Design review of a minibinder against an Aquisalinus DUF2383 domain-containing protein

The starting design was a 94-residue minibinder that lay mainly with its fourth helix against a helical face of the target, a DUF2383 domain-containing protein from Aquisalinus. All structures and binding outcomes described here were computed, not measured.

Target sequence: MSTSEQTADKLNDVVSIMRDGVSFYNDAIEQVDDSSLNSVFRRYRDAKQTLVTDLSTAVSLRGQDPETDGTIVGTMREGYTKLKANLGDTGKSFVDELEEHEDHALHKVQDLLESDDTPTEAKAVLNRIYPEIKQLHDDMRDIKETYDA

Starting binder: SPAMFELIDAVRELIARIKRGESPADIRAFLAEISRVADEVESSPDLTPSERRFLRLFREFDASGGQALDAELLLEVYGRRVEREYAAREAAAA

Predicted structure:
């Protein structure tokens, strides 16, 4: 596998997770009845969509096809969240699970940045988006804490 | 910075006044006063990323006339984060 193909492969792993995020935030907006929380969910869905677009562009620039699907695990988590939300506090249920999603996304990017198997070219792209990934994680963690107080 | 904590406290009071249903004219007047404090803070050369984000969120909230619901929630989040980061830095310096 060429460096360009390896780079695109690693970036596509992240694209799949970002697509999970877009879907997850959309589900939350549809189910949750809190205007302030939904305004934040729309902001973060839009941020995730921008990440999908930016990473997909980077994949295309390396002559490869951007990932169009989310992950199987993400799809199962969304289904679980919808069931959990119907049984209790809908807003808290989605906040809890979205925080888990953002934690997963952050750790995936961190793992790729720390791995010797990740091409330098891929790390350059990931380092550029890392502040945004970190911000999304920290924000959801702190929003979750407002529900635990 | 003392001015930053003054700003955070003032924004909290602003949001509380909005929730209590104070008149738009009174809210606008208080917001103008907070904006002067925000100008002082923004001139500081040593703002942390969280402090800079708080200011940006405040400017969004101000520009919306207090209607940006996402900025309202995130102002509380970032205010607490700034305070927590300061406390951690103070503890590490001791």
């Amino acid at each position: 596998m060429s460096t360009s193909e390896q780079t695109a492969d690693k970036l596509n792993d992240v694209v799949s997770i970002m697509r999970d995020g877009v879907s997850f935030y959309n589900d939350a907006i549809e189910q949750v009845d809190d205007s302030s929380l939904n305004s934040v969910f729309r902001r973060y869905r839009d941020a995730k969509q921008t990440l999908v677009t930016d990473l997909s562009t980077a994949v295309s620039l390396r002559g490869q096809d951007p990932e169009t699907d989310g992950t199987i695990v993400g799809t199962m988590r969304e289904g679980y969240t919808k069931l959990k939300a119907n049984l209790g506090d809908t807003g808290k249920s989605f906040v809890d699970e979205l925080e888990e999603h953002e934690d997963h996304a952050l750790h995936k990017v961190q793992d790729l940045l720390e791995s010797d198997d990740t091409p330098t070219e891929a790390k350059a792209v990931l380092n550029r988006i890392y502040p945004e990934i970190k911000q999304l994680h920290d924000d959801m963690r702190d929003i979750k804490e407002t529900y635990d107080a | 910075s003392p001015a930053m904590f003054e700003l955070i406290d003032a924004v909290r009071e602003l949001i509380a006044r909005i929730k209590r249903g104070e008149s738009p004219a009174d809210i606008r007047a208080f917001l103008a006063e907070i904006s002067r404090v925000a100008d002082e803070v923004e001139s500081s050369p040593d703002l942390t990323p969280s402090e800079r984000r708080f200011l940006r969120l405040f400017r969004e909230f101000d520009a919306s006339g207090g209607q940006a619901l996402d900025a309202e929630l995130l102002l509380e989040v970032y205010g607490r984060r700034v305070e927590r980061e300061y406390a951690a830095r103070e503890a590490a310096a001791a």

Binder Leu69, Asp70, Leu73 and Leu74 covered the target between Ser35 and Arg43. Binder Glu60 and Asp70 formed salt bridges with target Arg43, with binder Arg53 nearby. Further along, binder Tyr78, Arg81 and Arg84 met an acidic target patch of Asp138, Asp139 and Asp142. Each variant was built on and compared with the best design so far, called the reference.

The Asp70Met variant was predicted to bind far more loosely than the reference. Aspartate had rested on target Ser39 and Val40 while pairing with Arg43. Methionine could not supply that charge, and no reliable pose emerged.

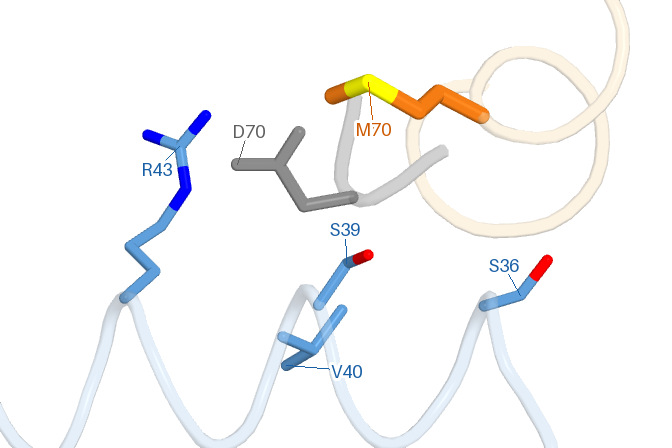
Asp70Met overlaid on the reference pose near target Ser39, Val40 and Arg43, with the old side chain gray, the new one orange and target residues blue. These views use one predicted model apiece and draw its polar contacts as dashes; the text goes by what most predictions agree on, which may be fewer bonds.

Introducing Glu60Leu/Arg81Asp was expected to weaken binding greatly. The pair removed the charges that had bridged to target Arg43, Asp139 and Asp142, and added an acid opposite the acidic patch. The binder's placement became uncertain, and either substitution could have been responsible.

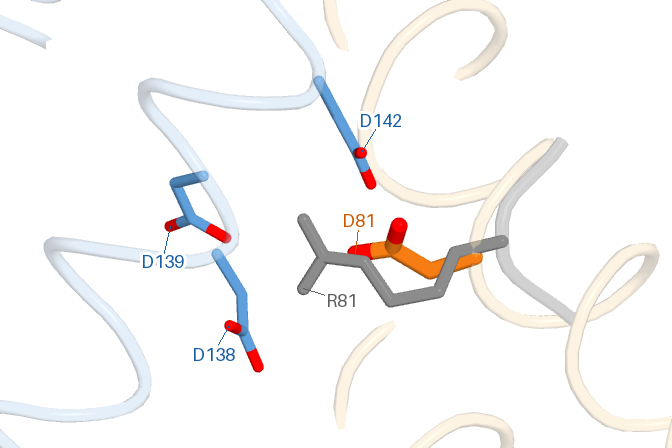
Arg81Asp overlaid on the reference pose near target Asp138, Asp139 and Asp142.

For Asp70Trp, the prediction was reduced binding. Like methionine, tryptophan gave no dependable pose, suggesting that hydrophobic bulk could not replace the salt bridge to target Arg43.

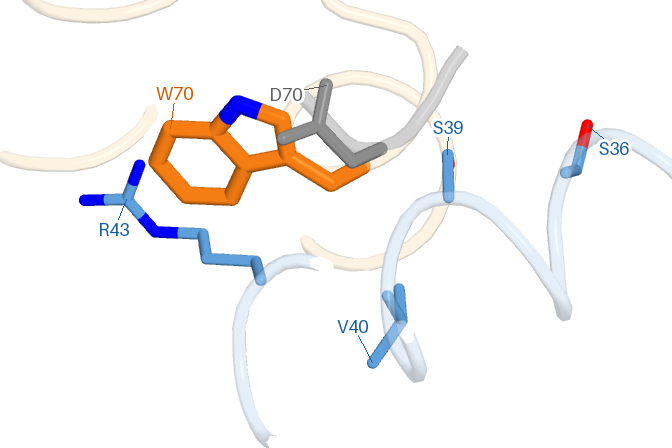
Asp70Trp near target Ser39, Val40 and Arg43.

With Glu72Gln, the modelled association improved, and this variant became the reference. Glutamate had only grazed target Ser36, and glutamine made no lasting contact, but binder Asp70 gained a backbone hydrogen bond to target Ser39. Removing a peripheral charge may have let the helix settle better.

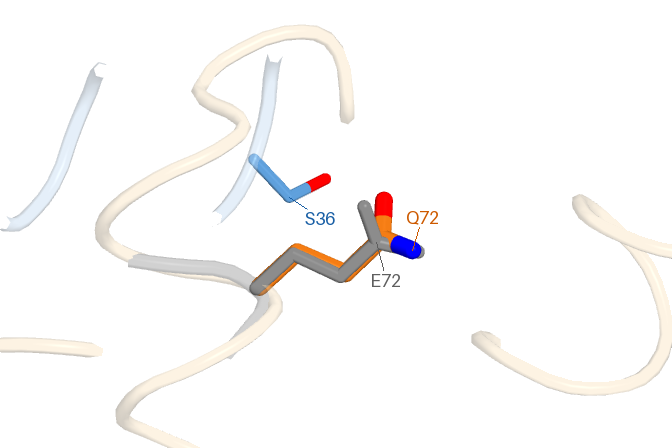
Glu72Gln beside target Ser36.

The Leu73Phe variant was computed to bind more loosely than the reference. Phenylalanine touched the same target residues as leucine: Ser36, Leu37, Val40 and Ile143. Binder Tyr78 gained a hydrogen bond to target Gln135, but binder Leu69 left target Ser36 and binder Arg81 left target Asp138, suggesting that the larger ring shifted the helix.

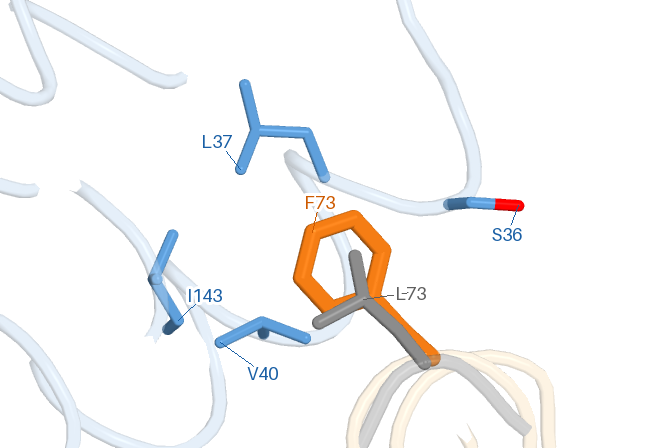
Leu73Phe among target Ser36, Leu37, Val40 and Ile143.

Introducing Asp70Asn/Leu74Met sharply weakened predicted binding. Asparagine kept the backbone hydrogen bond to target Ser39 but lost the salt bridge to Arg43. Methionine reached target Val40, Asp139 and Ile143 instead of Arg43, while binder Leu73 lost contact with Ile143. The missing charge was a plausible cause, although neither substitution was tested alone.

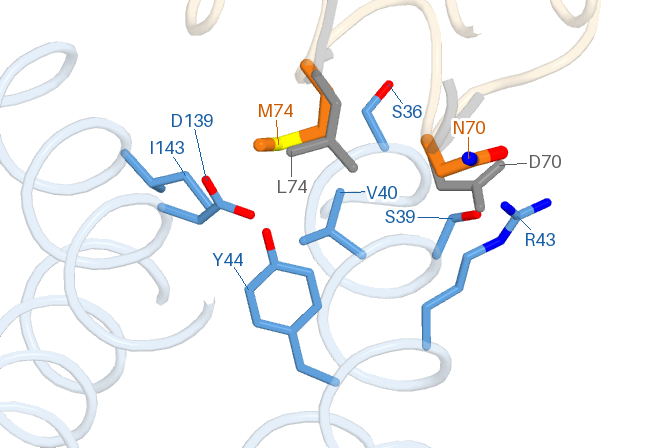
Asp70Asn/Leu74Met near target Ser39, Val40, Arg43 and Ile143.

For Leu69Ser/Leu73Ile, the prediction was greatly reduced binding. The leucines had covered target Ser35, Ser36, Leu37, Val40 and Ile143. A small polar serine and a differently branched isoleucine may have spoiled that fit, but there was no trustworthy pose to inspect.

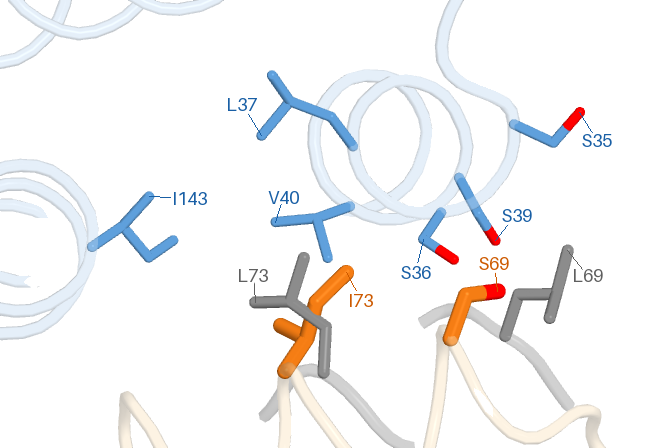
Leu69Ser/Leu73Ile overlaid on the reference pose near target Ser35, Ser36, Leu37 and Val40.

With Gln67Glu, the modelled association held about level, and the substitution was not kept. Neither side chain at this binder loop position made steady contact with the target, which probably explained the tolerance.

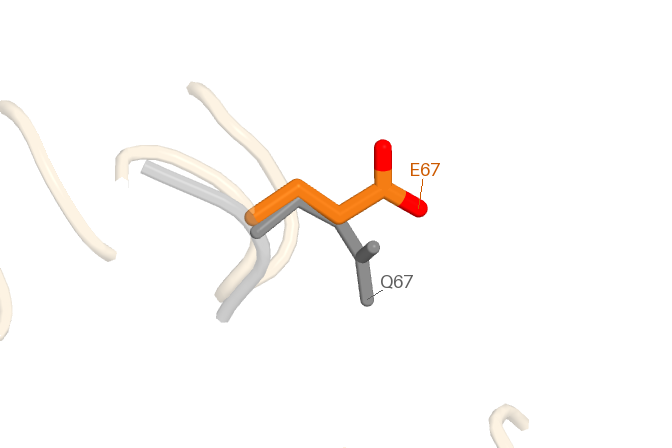
Gln67Glu, with no target residue close enough to draw.

The Arg53Tyr/Asp70Trp variant was predicted to bind far more loosely. Binder Arg53 had leaned on target Gln135, and Asp70 had paired with target Arg43. No clear pose remained, as with Asp70Trp earlier, so the tyrosine's own effect was uncertain.

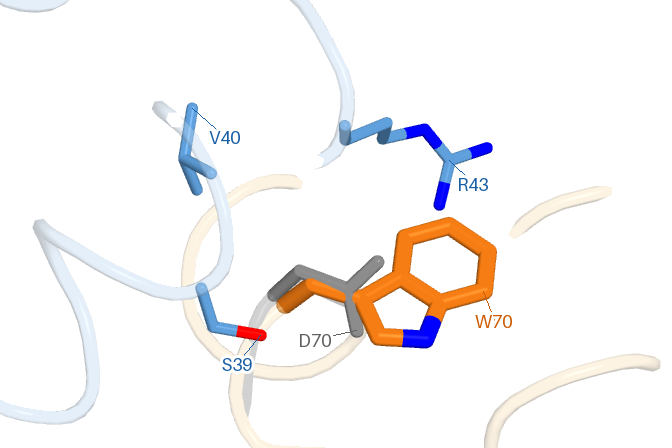
Asp70Trp overlaid on the reference pose near target Ser39, Val40 and Arg43.

Introducing Asp70Glu/Leu74Pro was expected to weaken binding severely. Both original residues had contacted target Arg43, and the variant could not be placed reliably. Proline may have disrupted the helix, or the longer glutamate may have misplaced the retained charge.

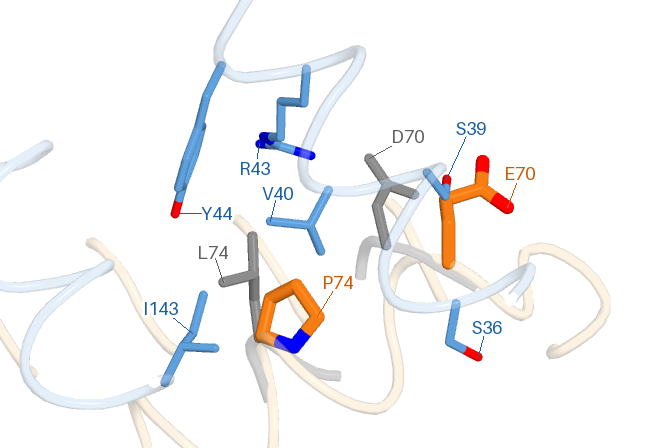
Asp70Glu/Leu74Pro overlaid on the reference pose near target Val40, Arg43 and Tyr44.

For Leu57Val/Arg84Lys, the prediction was a large loss of binding. Valine, like leucine, only brushed target Arg43, while lysine bridged to target Glu145 in place of arginine's partner, Asp142. Binder Asp70 lost its hydrogen bond to target Ser39, and binder Leu73 its contact with target Ile143. Together, these conservative substitutions apparently disturbed distant parts of the interface.

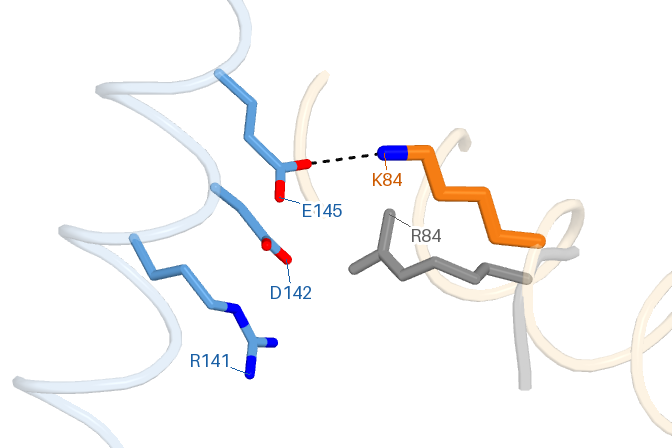
Arg84Lys near target Arg141, Asp142 and Glu145.

With Glu60Phe, the modelled association deteriorated badly. Phenylalanine could not replace glutamate's salt bridge to target Arg43, and the pose became uncertain. This suggested that Arg43 needed the binder's Glu60 as well as its Asp70.

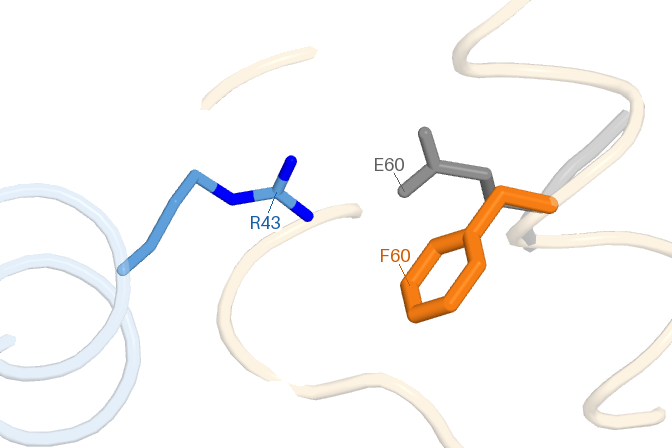
Glu60Phe beside target Arg43.

The Arg53Gly/Arg81Ser variant was computed to bind much more loosely. It removed the side chains that had reached target Gln135 and the acidic patch, leaving short, neutral replacements and no convincing pose.

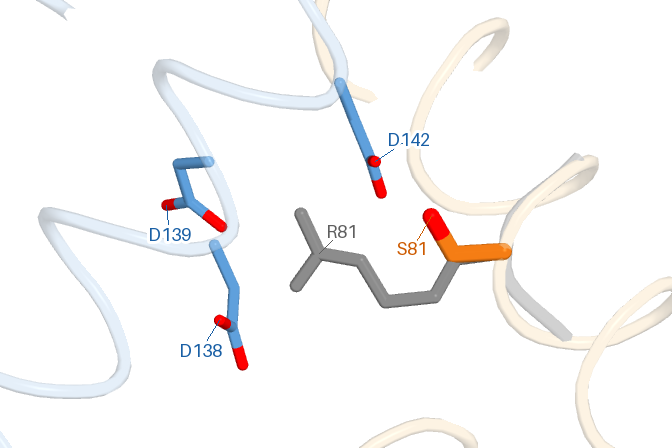
Arg81Ser overlaid on the reference pose near target Asp138, Asp139 and Asp142.

Introducing Arg53Gly alone greatly weakened predicted binding. Although binder Arg53 had sat near the like-charged target Arg43, removing it left no dependable pose. Its contact with target Gln135, or its better support of a helix compared with glycine, may have outweighed any repulsion.

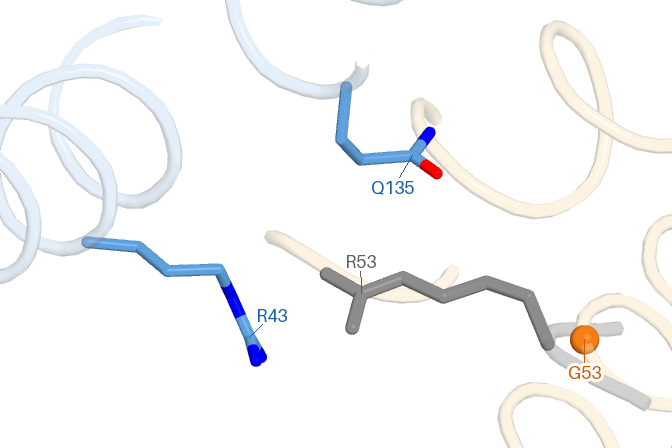
Arg53Gly near target Arg43 and Gln135.

For Asp70Asn/Arg81Ser, the prediction was sharply reduced binding. Both replacements were polar, but neither could maintain the salt bridges to target Arg43 or the acidic patch. The binder's position was unresolved, consistent with a need for charge at one or both sites.

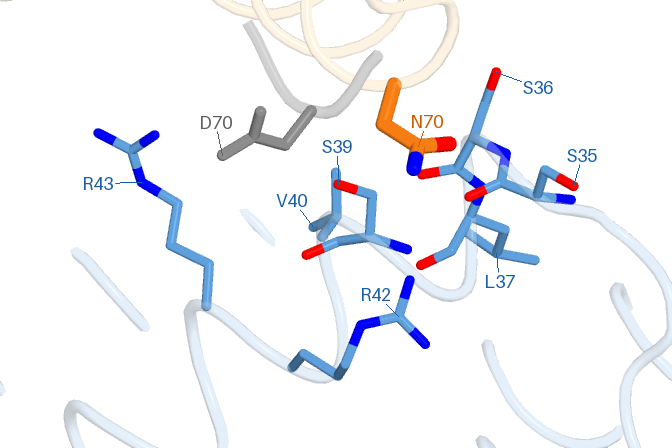
Asp70Asn overlaid on the reference pose near target Ser39, Val40 and Arg43.

With Leu73Phe/Gly79Leu, the modelled association improved greatly, and both substitutions joined Glu72Gln in the reference. Phenylalanine kept leucine's target partners, while Leu79 made no steady target contact. Binder Leu74, Val77 and Arg81 gained packing against target Ile143, Thr146 and Asp142, respectively, although Leu69 again left target Ser36 and Arg81 left target Asp138. Because Leu73Phe alone had done worse on the same background, Gly79Leu made the difference, perhaps by stiffening the helix or improving the binder's internal packing. Whether it needed Phe73 was not tested.

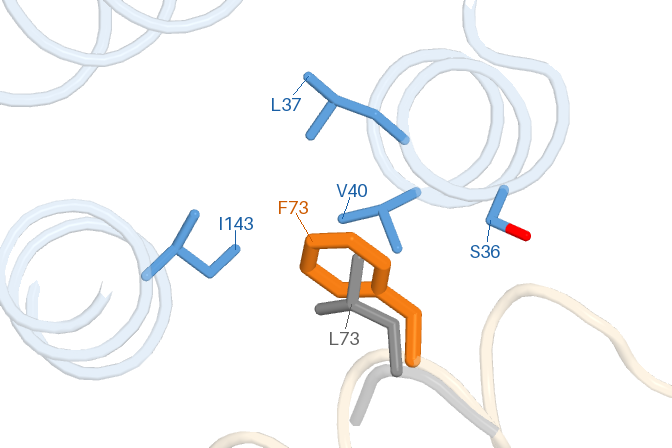
Leu73Phe among target Ser36, Leu37, Val40 and Ile143.

The Arg81Glu variant was predicted to bind far more loosely than this reference. Arginine had formed salt bridges with target Asp142 and Glu145. Glutamate sat beside the same acids, presumably turning attraction into repulsion.

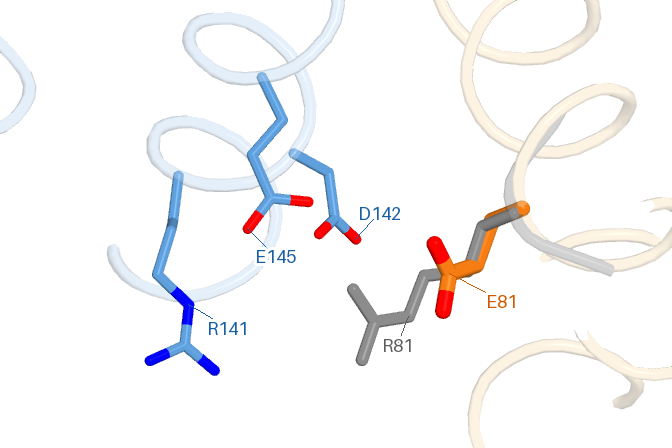
Arg81Glu near target Arg141, Asp142 and Glu145.

Introducing Leu57Ala/Arg80Glu was expected to weaken binding greatly. Alanine lost leucine's faint contact with target Arg43, and binder Arg53 moved away from target Arg43 and Gln135. Glutamate still touched target Thr146, as arginine had. These modest changes did not clearly explain so large a loss.

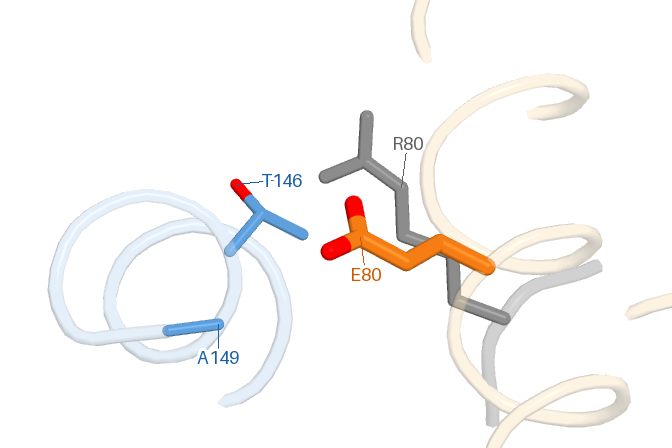
Arg80Glu near target Thr146 and Ala149.

The best design overall carried Glu72Gln/Leu73Phe/Gly79Leu. It was predicted to bind far better than the start, with a confidently modelled interface.

Final binder: SPAMFELIDAVRELIARIKRGESPADIRAFLAEISRVADEVESSPDLTPSERRFLRLFREFDASGGQALDAQFLLEVYLRRVEREYAAREAAAA

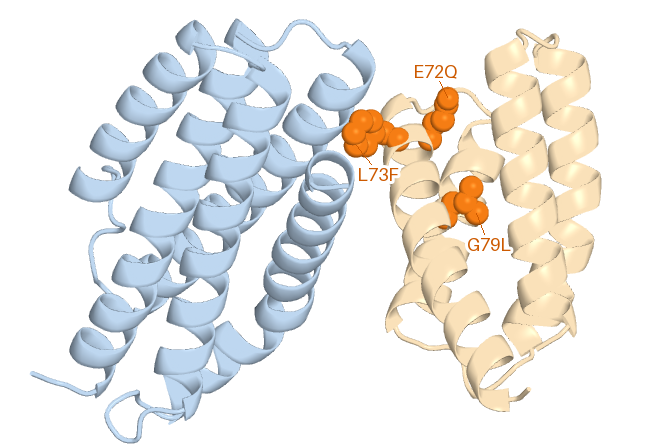
The final complex, with the target pale blue, the binder pale orange and the Glu72Gln/Leu73Phe/Gly79Leu side chains as orange spheres.

The predictions favored a binder with charges matched to the target on either side of a hydrophobic center. Target Arg43 called for acidic partners, supplied by binder Glu60 and Asp70. The target's acids suited arginines: in the final design, binder Arg53 paired with Asp139, Arg81 with Asp142 and Glu145, and Arg84 with Glu145, while binder Tyr78 hydrogen-bonded to Asp139 and Asp142. Between these regions, hydrophobic binder residues Phe73, Leu74 and Val77 covered target Leu37, Val40, Tyr44, Ile143 and Thr146.

The predictions also favored neutral glutamine at binder position 72, and phenylalanine at 73 only when accompanied by leucine at 79. They argued against hydrophobic replacements at 60 or 70, glycine at 53 and an acid at 81. Proline at 74, smaller residues at 57 or 69, glutamate at 80 and lysine at 84 also warranted caution, although each was seen only alongside another substitution.